# An antibody on the helical face of a *Dissulfuribacter* beta-lactamase

The binder covers a patch of helices and connecting loops on the target, where exposed aromatic side chains lie beside a cluster of lysines and arginines. The target is a beta-lactamase from *Dissulfuribacter thermophilus*, and the binder is an antibody variable fragment with a heavy chain (HC) and a light chain (LC). All structures and outcomes here were computed by a structure prediction model; none has been tested by experiment.

Target sequence: MFGLGVSQDYAKAAYWYQKAAEKEDPDAMYYLAFMYHLGHGVSQDYAKAFYWYQKAAEKGEPKAMNSLGSMYKLGHGVSQDYAKAVYWYRKAAELGDSWAMYHLGQMYENGQGVPQSYEKAVYWYRKAAELGNKTAKAKLQRDKKKY

Starting design: VH: EVKLEESGGGLVQPGGSMKLSCAASGFFLIQYDVDWVRQSPEKGLEWVAEIIPDEDSVAIHYAESVKGRFTVSRDDSKSSVYLQMNSLRAEDTGIYYCSGNSYRYWGQGTLVTVSA VL: QVVLTQSPGIMSASPGEKVTITCSASSSVDWMYWFQQKPGTSPKLWIYSTSNLASGVPARFRGSGSGTSYSLTISRMEAEDAATYYCQQDDEYPETFGGGTKLEIK

In silico complex, binder last:
Amino acid sequence: MFGLGVSQDYAKAAYWYQKAAEKEDPDAMYYLAFMYHLGHGVSQDYAKAFYWYQKAAEKGEPKAMNSLGSMYKLGHGVSQDYAKAVYWYRKAAELGDSWAMYHLGQMYENGQGVPQSYEKAVYWYRKAAELGNKTAKAKLQRDKKKY
Amino acid sequence: EVKLEESGGGLVQPGGSMKLSCAASGFFLIQYDVDWVRQSPEKGLEWVAEIIPDEDSVAIHYAESVKGRFTVSRDDSKSSVYLQMNSLRAEDTGIYYCSGNSYRYWGQGTLVTVSA
Amino acid sequence: QVVLTQSPGIMSASPGEKVTITCSASSSVDWMYWFQQKPGTSPKLWIYSTSNLASGVPARFRGSGSGTSYSLTISRMEAEDAATYYCQQDDEYPETFGGGTKLEIK
């Protein structure tokens, strides 16, 4: 039943990603950060998650930029800072990350780190939807009357 | 190396209950939308339900044919999504797939047979 | 609910032949998805948001359309393209699939 449970694979994955991240592989940095973020294969550690996301983002990894935005939004591993959340979400969105576009839309919808704007929220939700992001599509459908 | 796997299918009598599981390896379901889709010779592919990230929570939607009888839930610690099926009918028979990240990943399916 | 009608239901094509499969929606949608399924396997996302090829999909495939009329085109049929193709919309709940087009190789 190898492959049916996630915990067995996580311990092996964490070891391998650590070695690759030390060799500055941006994908490995991102996945190692993600494992610390969730506590899979390693003990959960937001400070280590933030460190490795930042290293991956500095290498231009859009998924890591999106995750940094979320860490600033929620204050995980770093003090909560909506302006920095918007900064990182926007960088990732400009590189085509559809989840960052969705999150940036949420920041505009809620006026977090930017002036509240349903028009700008819809703009970013539609861009994410054009890239096939179902979460953004559902948001547009569910909240039609606000827009 | 992303993998989804459904389990929990089998034979059940009309009016019975069954719980399906969708387990992920190689990625984390908490980040992504997950949809349940079923397939039968009579109806083809039929969307059943979805669970979508929504801020700090989730949004869940159901096909009209299953609303009130089926419930989707998620266990983030097990990287799993579940489909609880109650008051099963013959027309619920089919192969049930879970699919994640806007249909980019699919499991192999689990067969549910409601005895006729 | 949005009803998707695919045409034809079954077709055959010779190697190298251009193939067009159509999907008609009962009301206007913004985006159409296409899935490929071979016997004994799960569906695979093939085309998303009308015209974008999913990862690993050969460049001979093209998606197009708007409003109520959408199509999947194969510029030159190859044997590996024999499969059933489904269109799908998720602009409105409930999400709906077309009835499928079975594409066979001559």

Residues are numbered sequentially along each chain, not by an antibody scheme. In the starting model, HC reached the target's F34 and W99, LC lay over R126 and K137, and acidic residues from both chains surrounded K134.

## K134 and the neighboring loop

The first mutant combined E50R in HC CDR2 with S102G in HC CDR3. Our calculations indicated that the pair disfavored complex formation with the target, so the starting design remained the best design so far. E50 had formed a salt bridge with K134, while the S102 side chain had hydrogen-bonded to the backbone of G132 and K134. Neither replacement settled into a well-defined position. Arginine would have brought positive charge toward a lysine, so repulsion may have contributed.

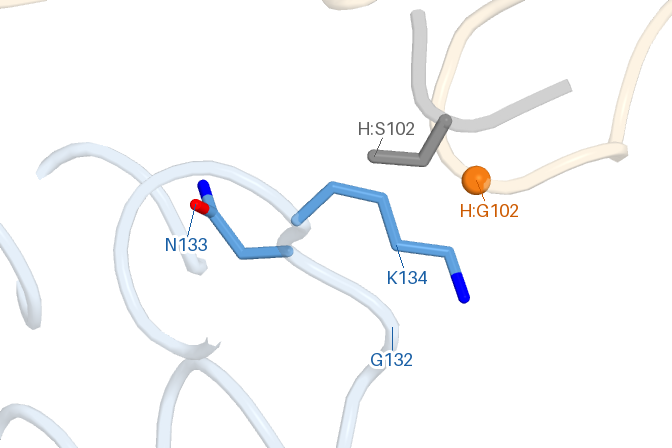
HC S102G near target residues G132, N133 and K134, with the old side chain in gray, the new one in orange and the target in blue. Dashes in these pictures mark polar contacts in a single prediction; a bond that most other predictions lack is treated as absent in the text.

## The aromatic edges

The next mutant carried F28V in HC CDR1 and W31H in LC CDR1. Taken together, the mutations appeared in the model to disfavor binding, and the starting design was kept. F28 had rested against the target's Y10, F34, L38 and H40; W31 had covered R126, A129, E130 and K137. The new side chains had no reliable placement. Both were smaller than the originals, so lost contact surface is a plausible reason.

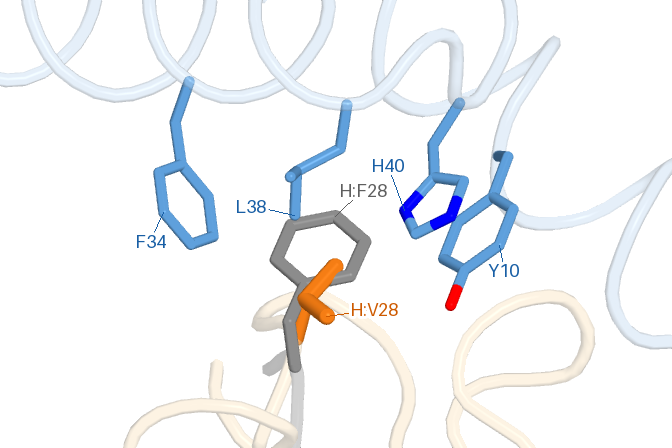
HC F28V beside target residues Y10, F34, L38 and H40.

Another mutant joined Q31M in HC CDR1 and S57G in HC CDR2 to W31L in LC CDR1. The model had this variant behaving as a compromised binder, and the best design so far did not change. Q31 had touched the target's F34, S57 had made no lasting contact, and W31 had held the same four-residue patch as before. None of the replacements could be positioned with confidence. Leucine lacks tryptophan's broad aromatic surface, which may have mattered, but three mutations arrived together.

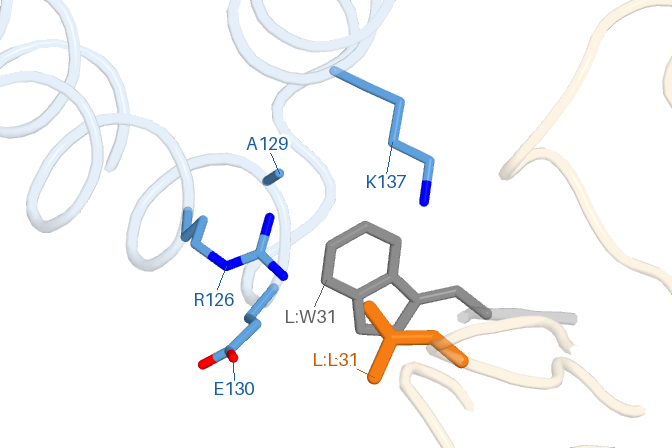
LC W31L over target residues R126, A129, E130 and K137.

## The acidic residues facing K134 and K137

The following mutant paired D33K in HC CDR1 with D90Y in LC CDR3. The predicted affinity change was a loss, and the starting design stayed in place. D33 had lain against K134, and D90 had formed salt bridges with both K134 and K137. The model gave no dependable position for either new residue. A probable factor was charge: two acids disappeared and a lysine was added close to the target's own lysines.

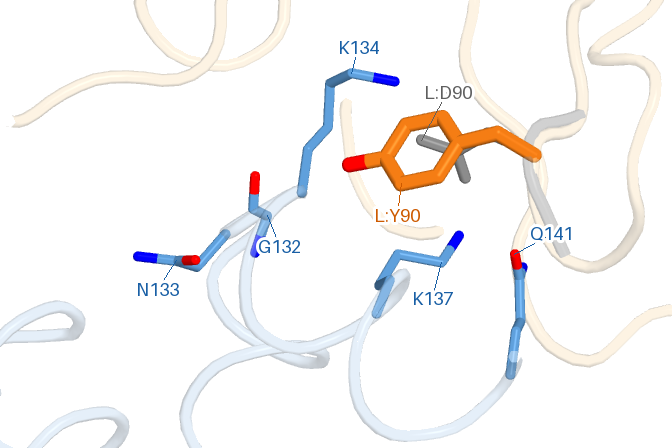
LC D90Y laid onto the earlier design's pose, near target residues G132, N133, K134, K137 and Q141.

A related mutant kept D33K in HC but used D90W and D91N in LC CDR3. Our calculations indicated that this trio also disfavored complex formation with the target, and it was not carried forward. Besides the contacts of D33 and D90, it put at risk those of D91, which had formed a salt bridge with K137 and a hydrogen bond from its own backbone to Q141. The new contacts were again unresolved. The same shift toward positive charge could account for the result, though no single mutation can be blamed.

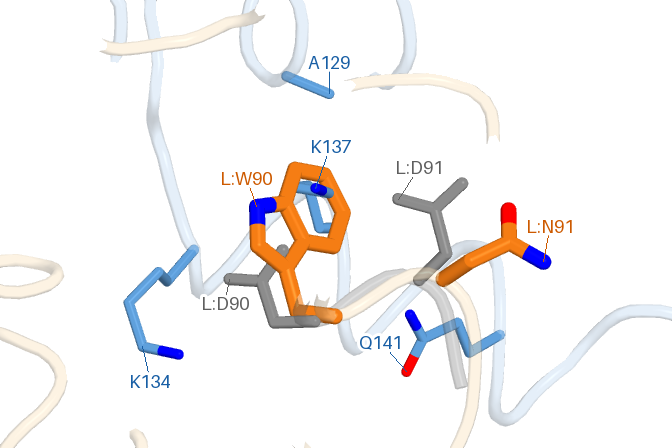
LC D90W and D91N laid onto the earlier design's pose, near target residues A129, K134, K137 and Q141.

Next came D33R in HC with D90Y in LC. As a pair, they appeared in the prediction to disfavor binding, leaving the starting design as the best so far. Arginine replaced the lysine tried earlier at HC 33, but it too carried positive charge toward K134, and neither new side chain found a clear pose. Repulsion remains a reasonable inference, with D90Y as a possible contributor.

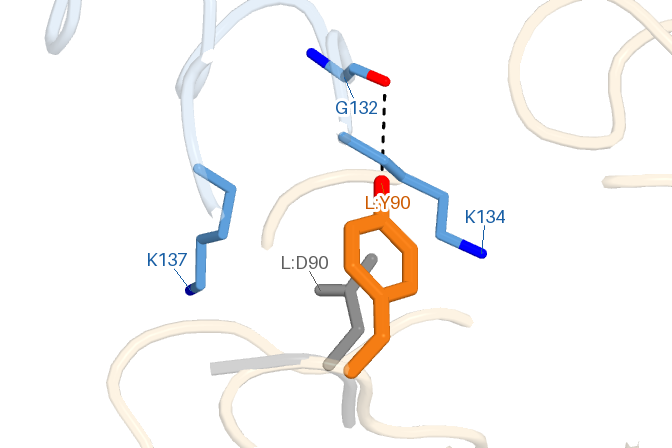
LC D90Y near target residues G132, K134 and K137.

## The heavy-chain loops

This mutant held P53I and E55D, both in HC CDR2. By the model's estimate, the variant behaved as an improved binder, and it became the best design so far. P53 had rested on the target's W99, whereas I53 only grazed T135. The hydrogen bond from E55 to N110 gave way to one from D55 to Q106, and HC Y32 lost its contact with W99. These changes do not explain the predicted gain.

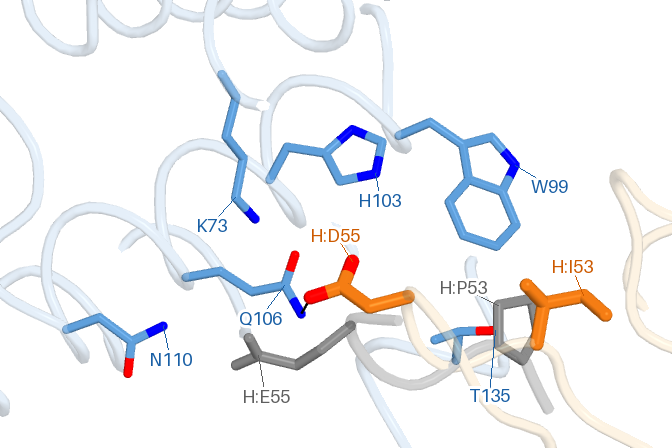
HC P53I and E55D among target residues K73, W99, H103, Q106, N110 and T135.

Built on that design, the next mutant combined F28Y in HC CDR1 with S102E in HC CDR3. The predicted affinity change was a loss, so the P53I/E55D design was retained. F28 had been touching Y10, F34 and H40, and S102 had kept its hydrogen bonds to the backbone of G132 and K134. Both replacements lacked a trustworthy position. Glutamate is bulkier than serine and may have fitted poorly beside the loop.

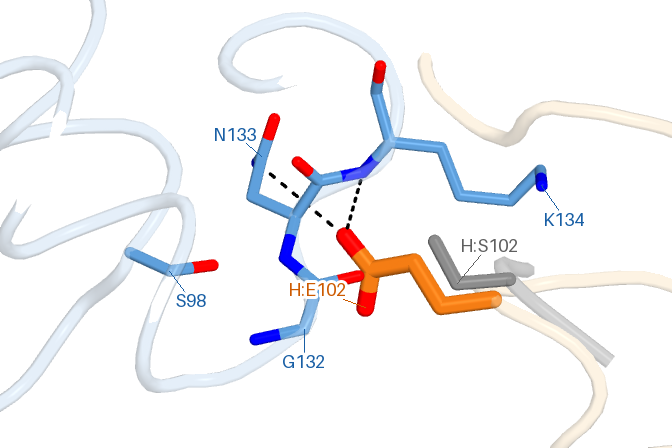
HC S102E near target residues S98, G132, N133 and K134.

## Light-chain position 33 and its partners

A mutant with two LC mutations followed: Y33M in CDR1 and E95Q in CDR3. Our calculations indicated that the pair was neutral toward complex formation with the target, and it was not carried forward. Y33 had lain against K137, which M33 only brushed. E95 had formed a salt bridge with K134; Q95 kept a hydrogen bond there. New contacts from HC S79 to Y10 and from LC E92 to Q141 may have offset the weaker ones.

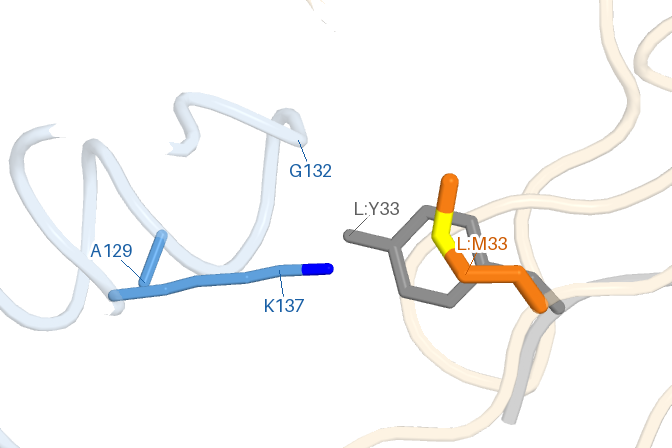
LC Y33M near target residues A129, G132 and K137.

The next mutant brought together F28M in HC CDR1, N101D in HC CDR3 and Y33E in LC CDR1. As a set, these mutations appeared, by prediction, to favor binding, and they were carried forward. M28 rested on Y30 and F34 in place of F28's contacts with Y10, F34 and H40. D101 just reached W99, where N101 had made no steady contact, and E33 gained a salt bridge with K137. HC Y32 regained W99, while LC W31 lost R126 and LC D90 lost its salt bridge with K134. The new opposite-charge pair at K137 may have helped, but the credit cannot be divided.

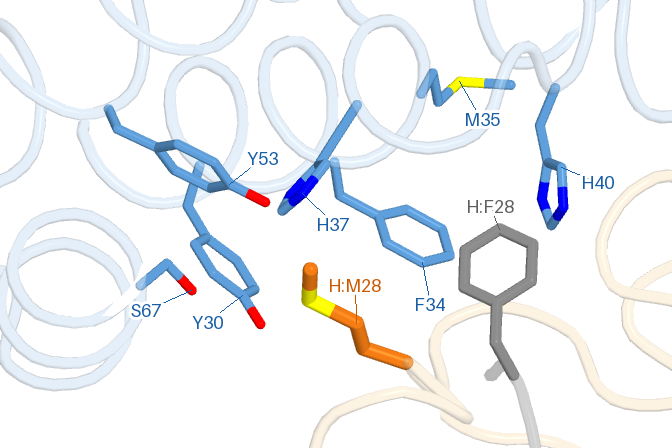
HC F28M among target residues Y30, F34, M35, H37, H40, Y53 and S67.

## The first CDR loops

Here the mutations were Q31E in HC CDR1 and D30E in LC CDR1. The model had the variant behaving as a compromised binder, so the previous design stayed the best so far. Q31 had hydrogen-bonded to Y30 and S67, whereas E31 made only marginal contacts. D30 had hardly reached R126; E30 formed a salt bridge with it. The lost hydrogen bonds of Q31 may have outweighed that gain, although the two mutations were not separated.

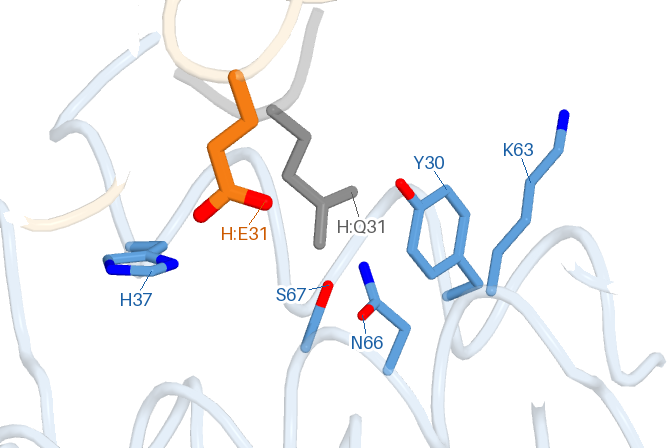
HC Q31E near target residues Y30, H37, K63, N66 and S67.

The next mutant combined D35Q in HC CDR1, I52Y in HC CDR2 and E33D in LC CDR1. The predicted affinity change was a loss, and none of the three was kept. Q35 still touched K134 but gave up D35's salt bridge. Y52 stayed on T135 and added a hydrogen bond to R142, while D33 in LC preserved the salt bridge with K137. The missing charge opposite K134 is the likeliest explanation among these contacts.

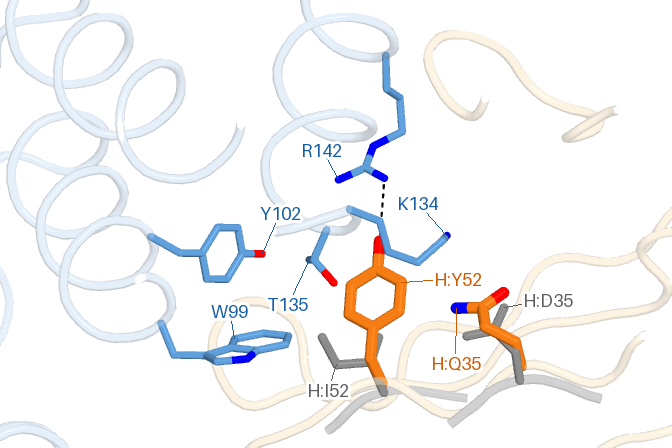
HC D35Q and I52Y among target residues W99, Y102, K134, T135 and R142.

## The light-chain flank and HC CDR2

Two LC mutations made up the next mutant: D30E in CDR1, now tried with a different partner, and Y93L in CDR3. Our calculations indicated that the pair favored complex formation with the target, and it became the best design so far. E30 formed a salt bridge with R126 and a hydrogen bond to Q141, despite lying close to the like-charged E130. L93 rested on R142, which Y93 had only skimmed. In HC, E50 gained a salt bridge with R142 and D56 one with K73. Glutamate's greater length may have helped it engage R126.

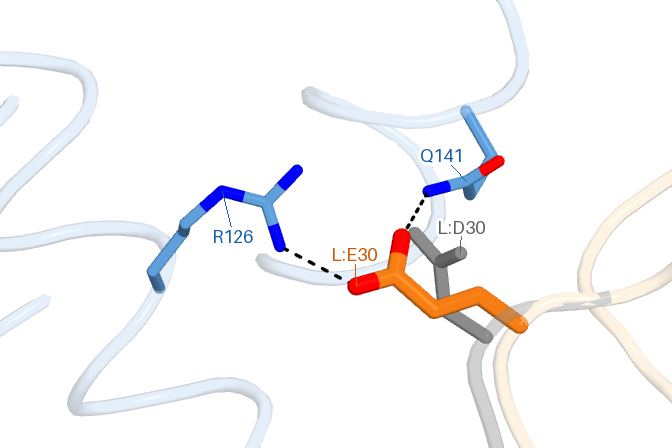
LC D30E near target residues R126 and Q141.

The following mutant paired I52L in HC CDR2 with D90S in LC CDR3. Together, the mutations appeared in the model to favor binding, and both were carried forward. L52 kept I52's contact with T135 but lost the one with K134. S90 retained all that D90 had by then: contact with K134 and a backbone hydrogen bond to R142. HC D33 gained contact with W99 and hydrogen bonds to T135, which may have contributed to the improvement.

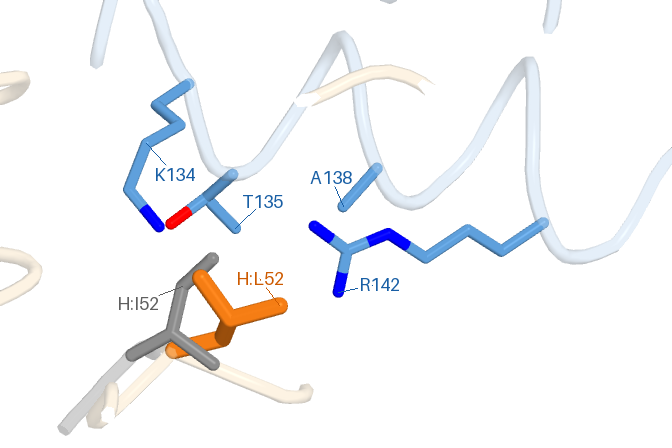
HC I52L near target residues K134, T135, A138 and R142.

Another mutant held D55E and D56N in HC CDR2 and Y48F in the LC framework. In the prediction, the variant behaved as a binder equivalent to the best design so far, and it was not carried forward. E55 kept D55's salt bridge with K73 and exchanged a backbone hydrogen bond to Q106 for a hydrogen bond to N110. N56 lost its salt bridge with K73 but stayed on L74, and F48 held the same contacts as Y48. The charge pair preserved by E55 may have cushioned the loss at position 56.

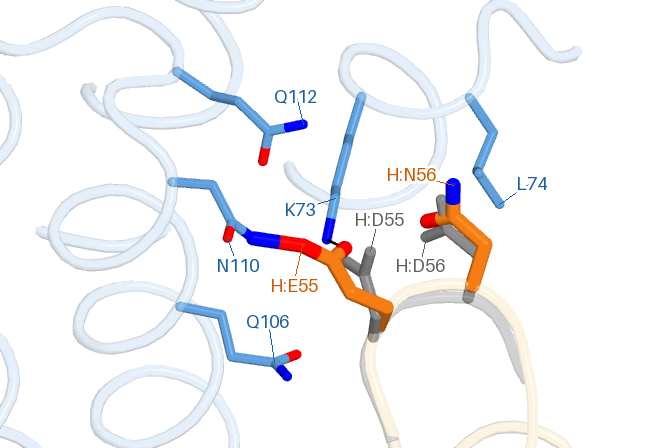
HC D55E and D56N among target residues K73, L74, Q106, N110 and Q112.

The overall best was therefore the I52L/D90S design, which also carried P53I, E55D, F28M, N101D and Y33E, D30E and Y93L. It was predicted to be far better than the starting design.

Final design: VH: EVKLEESGGGLVQPGGSMKLSCAASGFMLIQYDVDWVRQSPEKGLEWVAEILIDDDSVAIHYAESVKGRFTVSRDDSKSSVYLQMNSLRAEDTGIYYCSGDSYRYWGQGTLVTVSA VL: QVVLTQSPGIMSASPGEKVTITCSASSSVEWMEWFQQKPGTSPKLWIYSTSNLASGVPARFRGSGSGTSYSLTISRMEAEDAATYYCQQSDELPETFGGGTKLEIK

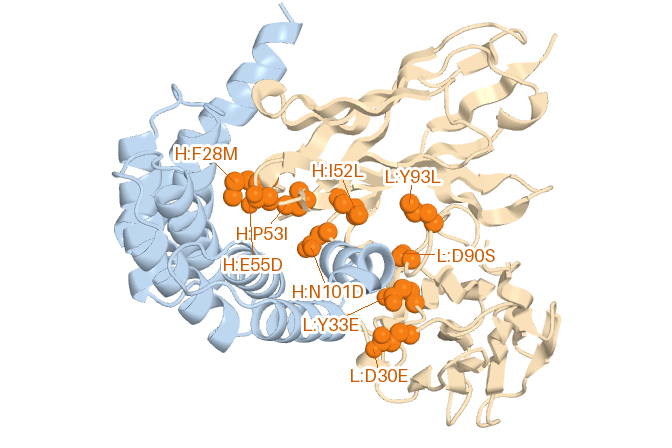
The whole final complex, with the target in pale blue, the binder in pale orange and the side chains that differ from the start as orange spheres.

## What this target wants from a binder

The predictions favor acidic side chains facing the target's basic cluster. HC D33, D35 and E50 surrounded K134, LC E33 paired with K137, and LC E30 paired with R126. Lysine or arginine at HC 33, and arginine at HC 50, appeared only in mutants predicted to be worse, so positive charge there is best avoided. Not every acid seemed essential: LC D90S was part of an improvement, and LC E95Q and HC D56N were each part of a neutral mutant.

Along the HC side, the predictions favor flexible or branched hydrophobic residues: M28 against F34 and L38, L52 on T135, and I53 on W99 and Y102. Valine or tyrosine at 28 and tyrosine at 52 came only with predicted losses. HC Q31 is best left neutral and polar, and HC S102 small and hydrogen-bonding, since every mutant that changed either was predicted to be worse.

On the LC side, W31 deserves to stay, as both smaller replacements accompanied losses, and L93 suits the surface of R142. Most of these mutations were tried in combination, so each preference is a computed tendency, not an isolated effect.